Mutating a minibinder against a carboxypeptidase regulatory-like domain

The target was a carboxypeptidase regulatory-like domain-containing protein from Planctomycetota: MGHSRRAIAFLCLSGVLLSGCGGDPLGRHAISGTVTLDGAPVENGTISFQPVDQGTTSSGTAFTGGTYSLSQENGLPVGKYLVTINAPKPGTGGTPSPDALPGDPLPPPQELIPPEWNVKSDQTIEVKEGGPFEFNFEIVTKRR

The starting binder was a helical protein of 64 residues: SPFDYKRFAYFMYDYFKRNFGDKELMELFKKYIKKGDYEKLYEELKDILGENEIEYLKSLFLSQ

Modelled complex:
């Protein structure tokens, strides 16, 4: 009767029974930070995070007052993410034309954020197991 | 009720005409709108712009 056979079986069972509990099963981390445009807080905006690599899900939030927050439930697993930021200019969306029919979409708002942070974004973050989990974005409009 | 790809295509056309104005992108819109291929246009734009921007525009469209 080999001691090694019983020891291996015991270790395998112990390993299975010691699977973690109390952690998020998707490994999601709460994420937060600030968003400024030319040094001023973005008063109303949307920030989104799309995985660069396969196997994780996108997340994002609307935010006010130049700060955004994702709870753990809406947070990001470890990985690299493409960041997009949009902010509609207040009062520039949506007066129906005189010729609009019922159900026609309202005119879209003007976008305050330069295209390098949304339609042409190559802005990325990396979420790592030990953090940091605060990511701040300082957006500067191009001059000339 | 099913998603209105046609109305979304015209919303996006107006959005990009107003805010971005890229000639190549605007010609892509005209090509697909002329053919009436609105769902195919949606898939092409998702590939070009990425899922983040498409979902943002979709949420903006649906909030009207």
């Amino acid at each position: 009767m080999g001691h090694s056979r019983r020891a291996i079986a015991f270790l395998c069972l112990s390993g299975v029974l010691l699977s973690g509990c109390g952690g998020d099963p998707l490994g999601r981390h709460a994420i937060s930070g600030t968003v400024t445009l030319d040094g001023a807080p973005v008063e109303n905006g949307t920030i989104s995070f799309q995985p660069v690599d396969q196997g994780t899900t996108s997340s994002g939030t609307a935010f006010t007052g130049g700060t955004y927050s994702l709870s753990q439930e809406n947070g990001l697993p470890v990985g690299k993410y493409l960041v997009t930021i949009n902010a509609p200019k207040p009062g520039t969306g949506g007066t129906p034309s005189p010729d609009a029919l019922p159900g026609d979409p309202l005119p879209p708002p003007q976008e305050l954020i330069p295209p390098e942070w949304n339609v042409k974004s190559d802005q990325t973050i990396e979420v790592k197991e030990g953090g940091p989990f605060e990511f701040n974005f300082e957006i500067v409009t191009k001059r000339r | 009720s099913p998603f209105d790809y046609k109305r979304f295509a015209y919303f996006m056309y107006d959005y990009f005409k107003r805010n971005f104005g890229d000639k190549e992108l605007m010609e892509l819109f005209k090509k697909y709108i002329k053919k009436g291929d609105y769902e195919k246009l949606y898939e092409e734009l998702k590939d070009i712009l990425g899922e983040n921007e498409i979902e943002y525009l979709k949420s903006l469209f649906l909030s009207q």

The site had two parts. Binder helix 1 lay along the target's proline-rich loop, around Pro108 to Glu111, and reached Pro115, Val119 and Lys120. Helix 4 met target strands carrying Thr46, Ser48, Gln50, Thr84 and Asn86. All structures and binding outcomes here were computed, and none came from experiment. Mutated residues always belong to the binder, and their contact partners to the target.

1. The first variant combined Phe20Val, Leu60Phe and Gln64Asp. Phe20 had rested on target Pro115, Val119 and Lys120, Leu60 on Pro109, and Gln64 had hydrogen-bonded to the Leu106 backbone. The set was predicted to impair binding severely. No reliable pose emerged, though valine may have been too short to replace the ring.

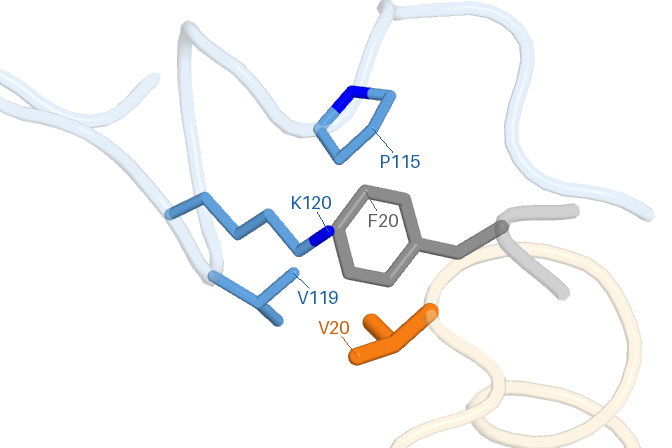
Phe20Val near target Pro115, Val119 and Lys120, with the old side chain gray, the new one orange and target residues blue. Each close-up shows one of several predicted models, with close polar atoms joined by dashes; the text counts only contacts that most of the models share.

2. Glu51Met and Phe61Asn changed helix 4, where the Glu51 backbone had bonded to target Gln50 and Phe61 had grazed Pro105. This variant was inferior by the score. Met51 only brushed Gln50, Asn61 found no partner, and binder Arg7 lost its bond to Gly103, so lost hydrogen bonds may have contributed.

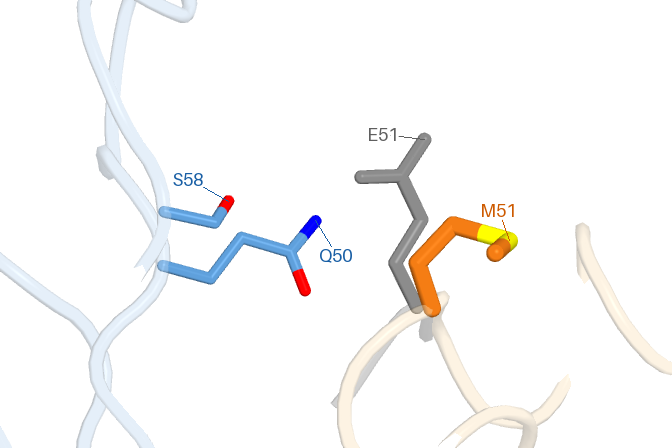
Glu51Met beside target Gln50 and Ser58.

3. Arg7Lys, Arg18Phe and Asn19Ser altered three helix 1 residues that bonded to target backbone: Arg7 at Gly103, Arg18 at Thr92 and Pro108, and Asn19 at Pro109 and Glu111. Together they were predicted to diminish binding. Lys7 kept its bond, but Phe18 merely leaned on Gln110 and Ser19 bonded only to Glu111, which probably loosened the hold on the loop.

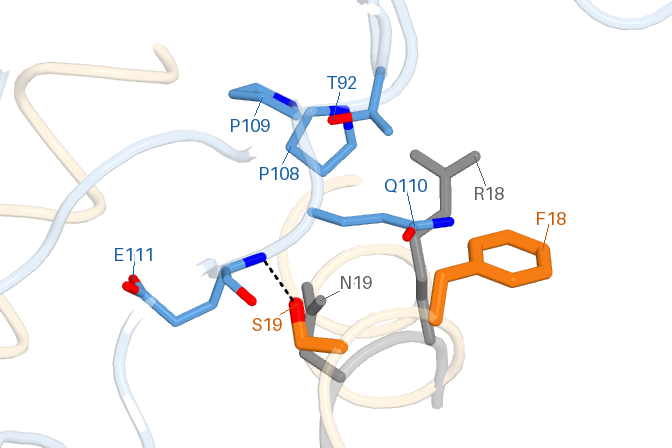
Asn19Ser and Arg18Phe with target Thr92 and Pro108 to Glu111.

4. Asp14Asn changed a residue lying against target Pro108, and Glu24Asp a helix 2 residue with no steady contact. The pair was predicted to improve binding and was carried forward. Asn14 still lay against Pro108, while binder Arg7 lost its Gly103 bond; the contacts did not explain the gain.

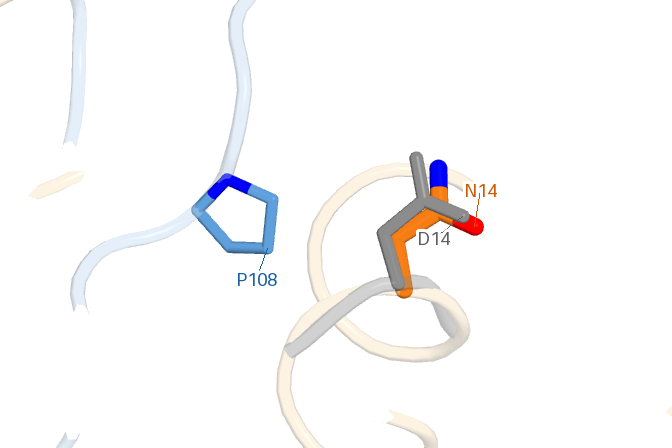
Asp14Asn next to target Pro108.

5. Next came Lys34Asp, Asn52Gln and Leu60Arg. Lys34 had no target partner, Leu60 touched Pro109, and Asn52 hydrogen-bonded to Ser48, Gln50, Leu82 and Thr84 on the strands. The variant was predicted to destabilize the complex greatly. Its pose was uncertain, but a longer amide could have upset that network, and arginine may have suited the proline poorly.

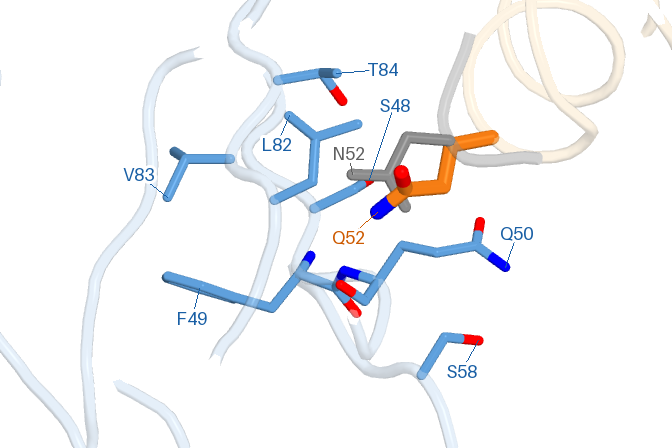
Asn52Gln among target Ser48, Gln50, Ser58 and Thr84.

6. Arg18Met and Phe20Met replaced the arginine bonded to target Thr92 and Pro108 and the ring over Pro115 and Val119. Binding was predicted to diminish. Met18 lay against Pro108 and Gln110, and binder Asp22 gained a salt bridge to Lys120, but Met20 made no lasting contact. A flexible chain seemed a poor substitute for that ring.

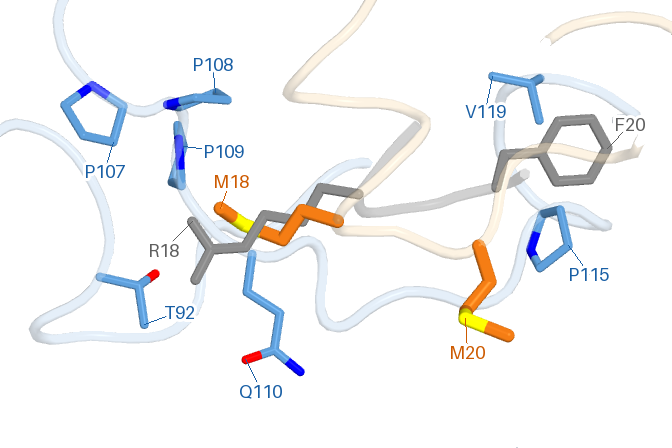
Arg18Met and Phe20Met near target Pro108, Gln110, Pro115 and Val119.

7. Arg18Ser, Leu49Phe and Leu60Glu changed the same arginine and the leucines touching target Val119 and Pro109. The result was far inferior by the score. The binder's Phe49 still reached Val119, but Ser18 and Glu60 both disengaged, suggesting that the proline-rich loop had lost too much cover.

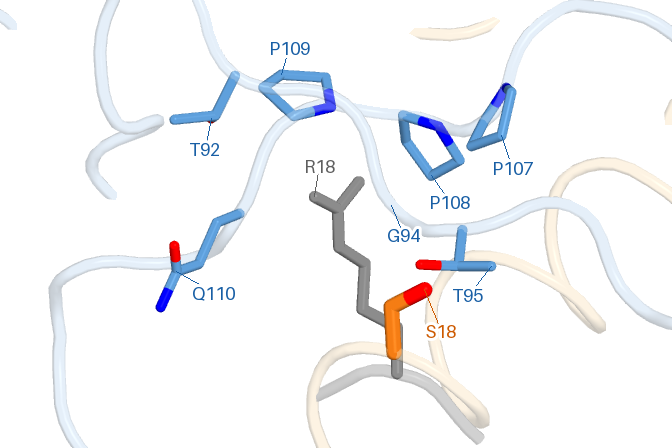
Arg18Ser facing target Thr92 and Pro107 to Gln110.

8. Arg18Tyr and Phe20Tyr revisited the residues facing target Pro108 and Val119, alongside Leu25Ile, away from the interface. These were predicted to boost binding, and all three were kept. Tyr18 lay on Pro108 and Gln110, while Tyr20 preserved the Pro115 and Val119 contacts and added a hydrogen bond to Asn118. Binder Asp22 paired with Lys120, though Tyr15 lost its bond to Glu111. Aromatic rings suit proline surfaces, and Tyr20 plausibly helped by offering both ring and hydroxyl, but no mutation was tested alone.

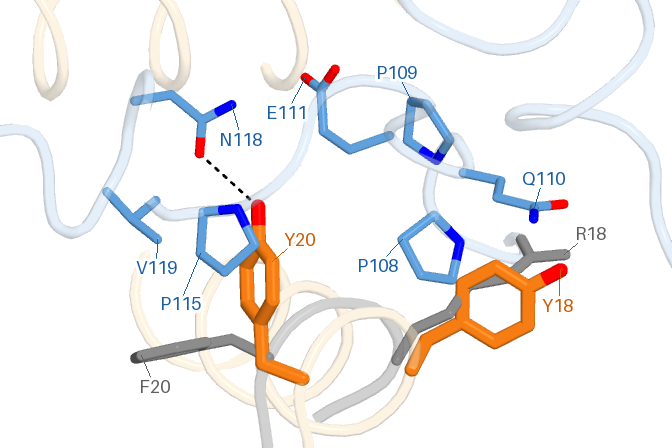
Phe20Tyr and Arg18Tyr with target Pro108, Gln110, Pro115, Asn118 and Val119.

9. In the best design so far, Phe11 sat on target Pro109, and Glu53 bonded to Asn86 while touching Asn118 and Val119. Phe11Gly with Glu53Ile was predicted to impair binding sharply. Gly11 touched nothing steadily, and Ile53 met Thr84 and Asn118 without the Asn86 bond. Either loss could have mattered, and glycine also tends to weaken helices.

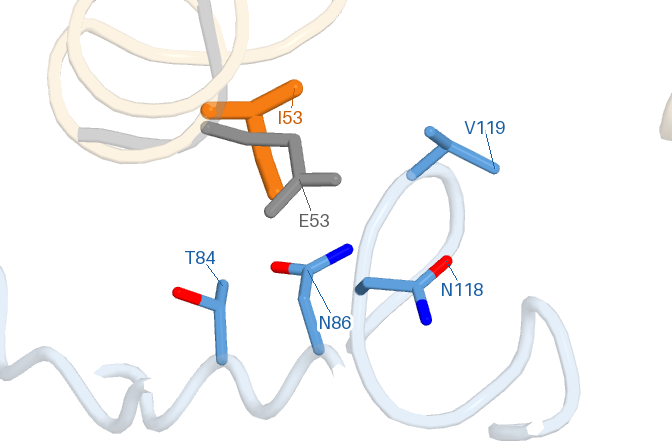
Glu53Ile near target Thr84, Asn86, Asn118 and Val119.

10. Phe11Tyr, Asp22Ala and Gln64Arg changed the ring on target Pro109, the loop residue paired with Lys120, and a terminus that skimmed the proline-rich loop. A large destabilization of the complex was predicted. Tyr11 shifted to Pro105 and Pro108, Arg64 leaned on Leu106, and Ala22 could form no salt bridge, one plausible cause.

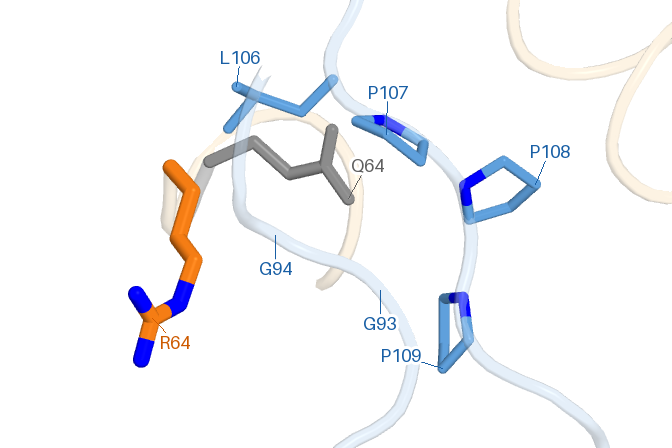
Gln64Arg beside target Gly93, Gly94 and Leu106 to Pro109.

11. Tyr18Arg and Tyr20Leu replaced the tyrosines on target Pro108 and Gln110 and on Pro115, Asn118 and Val119. This was predicted to diminish binding greatly. Arg18 recovered its original backbone bonds, but Leu20 lost steady contact, again suggesting that position 20 needed an aromatic ring.

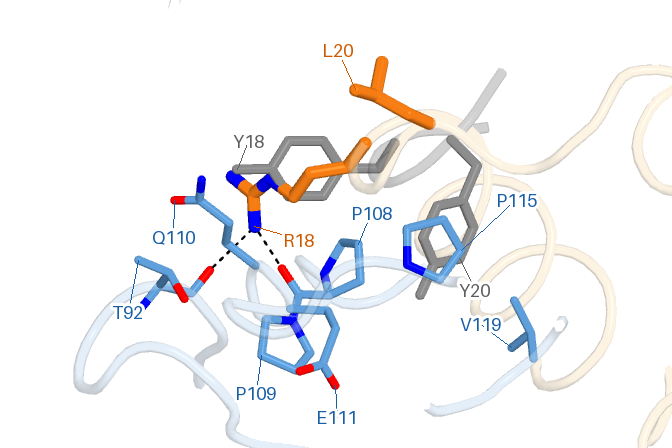
Tyr18Arg and Tyr20Leu with target Thr92, Pro108, Gln110, Pro115 and Val119.

12. Tyr18Trp enlarged the ring on target Pro108 and Gln110, and Glu51Asn changed the residue whose backbone bonded to Gln50. By the score, the pair was inferior. Asn51 kept that bond, whereas Trp18 moved to Pro107 and binder Phe11 slid from Pro109 to Pro108. The indole may have been too bulky for the tyrosine's place.

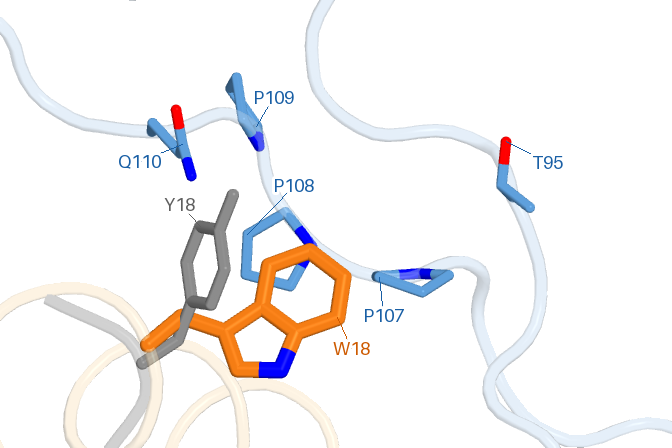
Tyr18Trp along target Pro107 to Gln110.

13. Asp22Gln, Leu49Ile and Tyr56Met altered the partner of target Lys120, the helix 3 contact with Val119, and the helix 4 ring on Thr46 and Asn86. Binding was predicted to be badly impaired. With no dependable pose, the lost charge, lost ring and altered branching all remained possible causes.

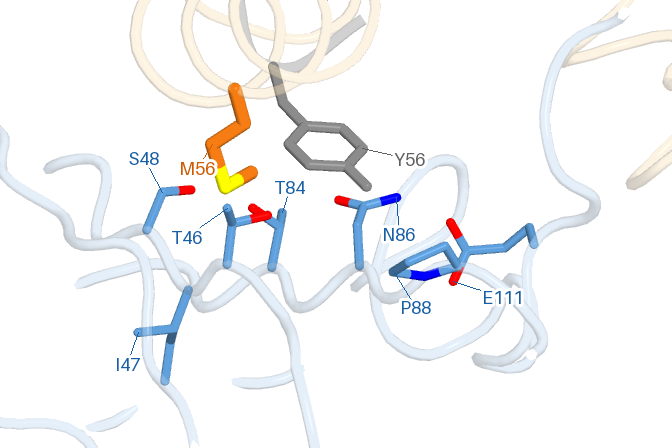
Tyr56Met near target Thr46, Ser48, Thr84 and Asn86.

14. Asn52Asp and Glu53Met changed neighbors facing the strands. Asn52 had contacted target Ser48, Phe49 and Gln50, and Glu53 had bonded to Asn86. The pair was predicted to destabilize the complex severely. No convincing pose was found; methionine, like isoleucine earlier, would have been a poor partner for the Asn86 amide.

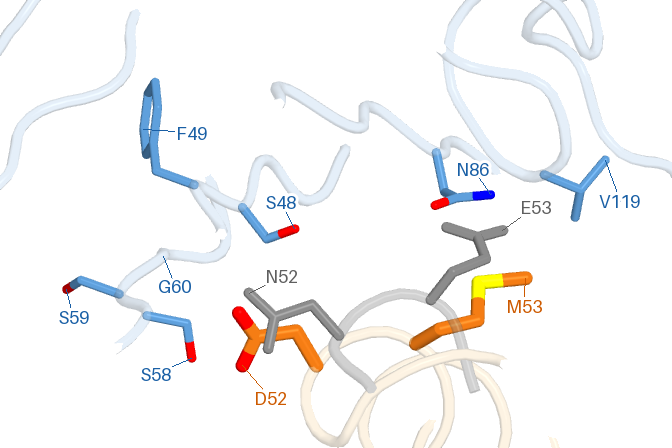
Asn52Asp and Glu53Met with target Ser48, Phe49, Ser58, Asn86 and Val119.

15. Tyr15Gln, Leu49Arg and Glu51Asp replaced residues touching target Pro108, Val119 and Gln50, respectively. The variant was greatly inferior by the score. It could not be placed with confidence, but removing a ring from proline and putting a charge against valine were both likely to be costly.

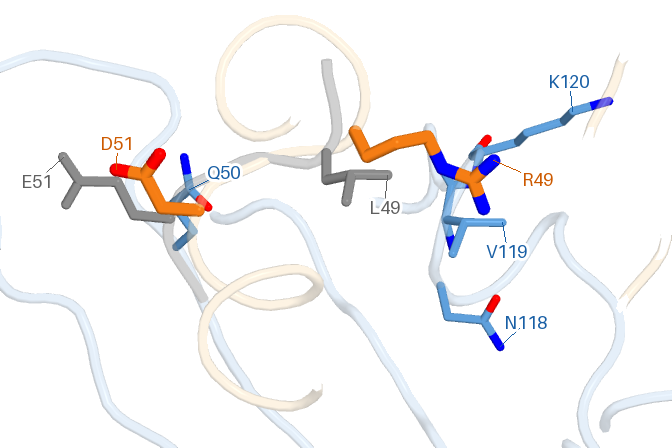
Leu49Arg and Glu51Asp, laid onto the earlier design's pose, near target Gln50 and Asn118 to Lys120.

16. Phe29Ala and Lys30Glu, helix 2 positions without steady target contacts, accompanied Asn52Asp at the residue facing target Ser48, Phe49 and Gln50. The combination was predicted to stabilize the complex and was kept. Asp52 hydrogen-bonded to Ser48, Ser58 and Gln50, and binder Gln64 settled on Pro109. A carboxylate accepts hydrogen bonds well from serine hydroxyls, although the helix 2 mutations may have contributed. This result pointed to Glu53Met as the likelier problem in variant 14.

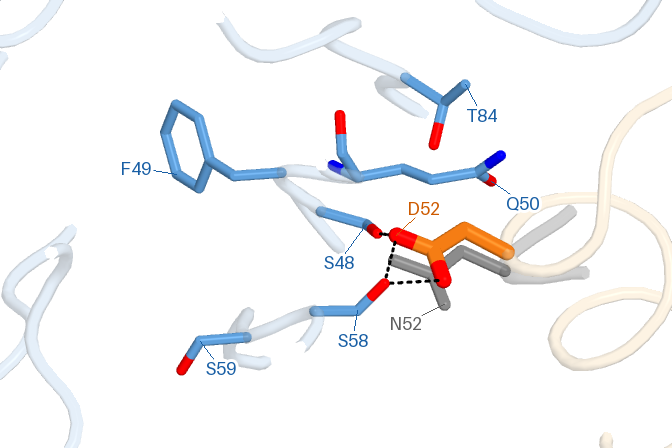
Asn52Asp among target Ser48, Phe49, Gln50 and Ser58.

Variant 16 was the best overall, far superior to the start by the score and with a confidently predicted interface. It carried Asp14Asn, Arg18Tyr, Phe20Tyr, Glu24Asp, Leu25Ile, Phe29Ala, Lys30Glu and Asn52Asp: SPFDYKRFAYFMYNYFKYNYGDKDIMELAEKYIKKGDYEKLYEELKDILGEDEIEYLKSLFLSQ

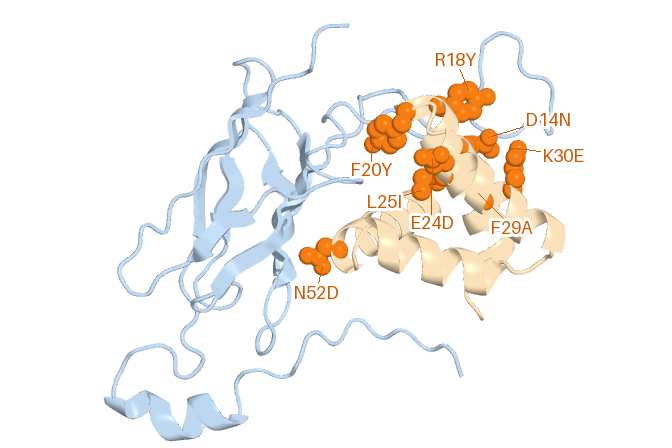
The final complex, with the target pale blue, the binder pale orange and side chains that differ from the start as orange spheres.

The predictions favored a binder that covered the target's prolines with rings and met its strands with hydrogen bonds. Binder Phe11, Tyr15, Tyr18 and Leu60 covered Pro108 and Pro109, with Asn14 alongside and Asn19 bonding to the loop backbone. Tyr20 spanned Pro115 and Val119 and bonded to Asn118, while Phe16 and Leu49 added nonpolar contact with Val119. Acidic residues suited position 22 opposite Lys120, position 52 by Ser48 and Ser58, and position 53 at Asn86, with Tyr56 resting nearby.

Most mutations were tested in groups, so individual preferences remained inferences. With that caveat, the predictions favored avoiding nonaromatic residues at 20, serine or tryptophan at 18, charges at 49 or 60, nonpolar residues at 53, and loss of the acid at 22.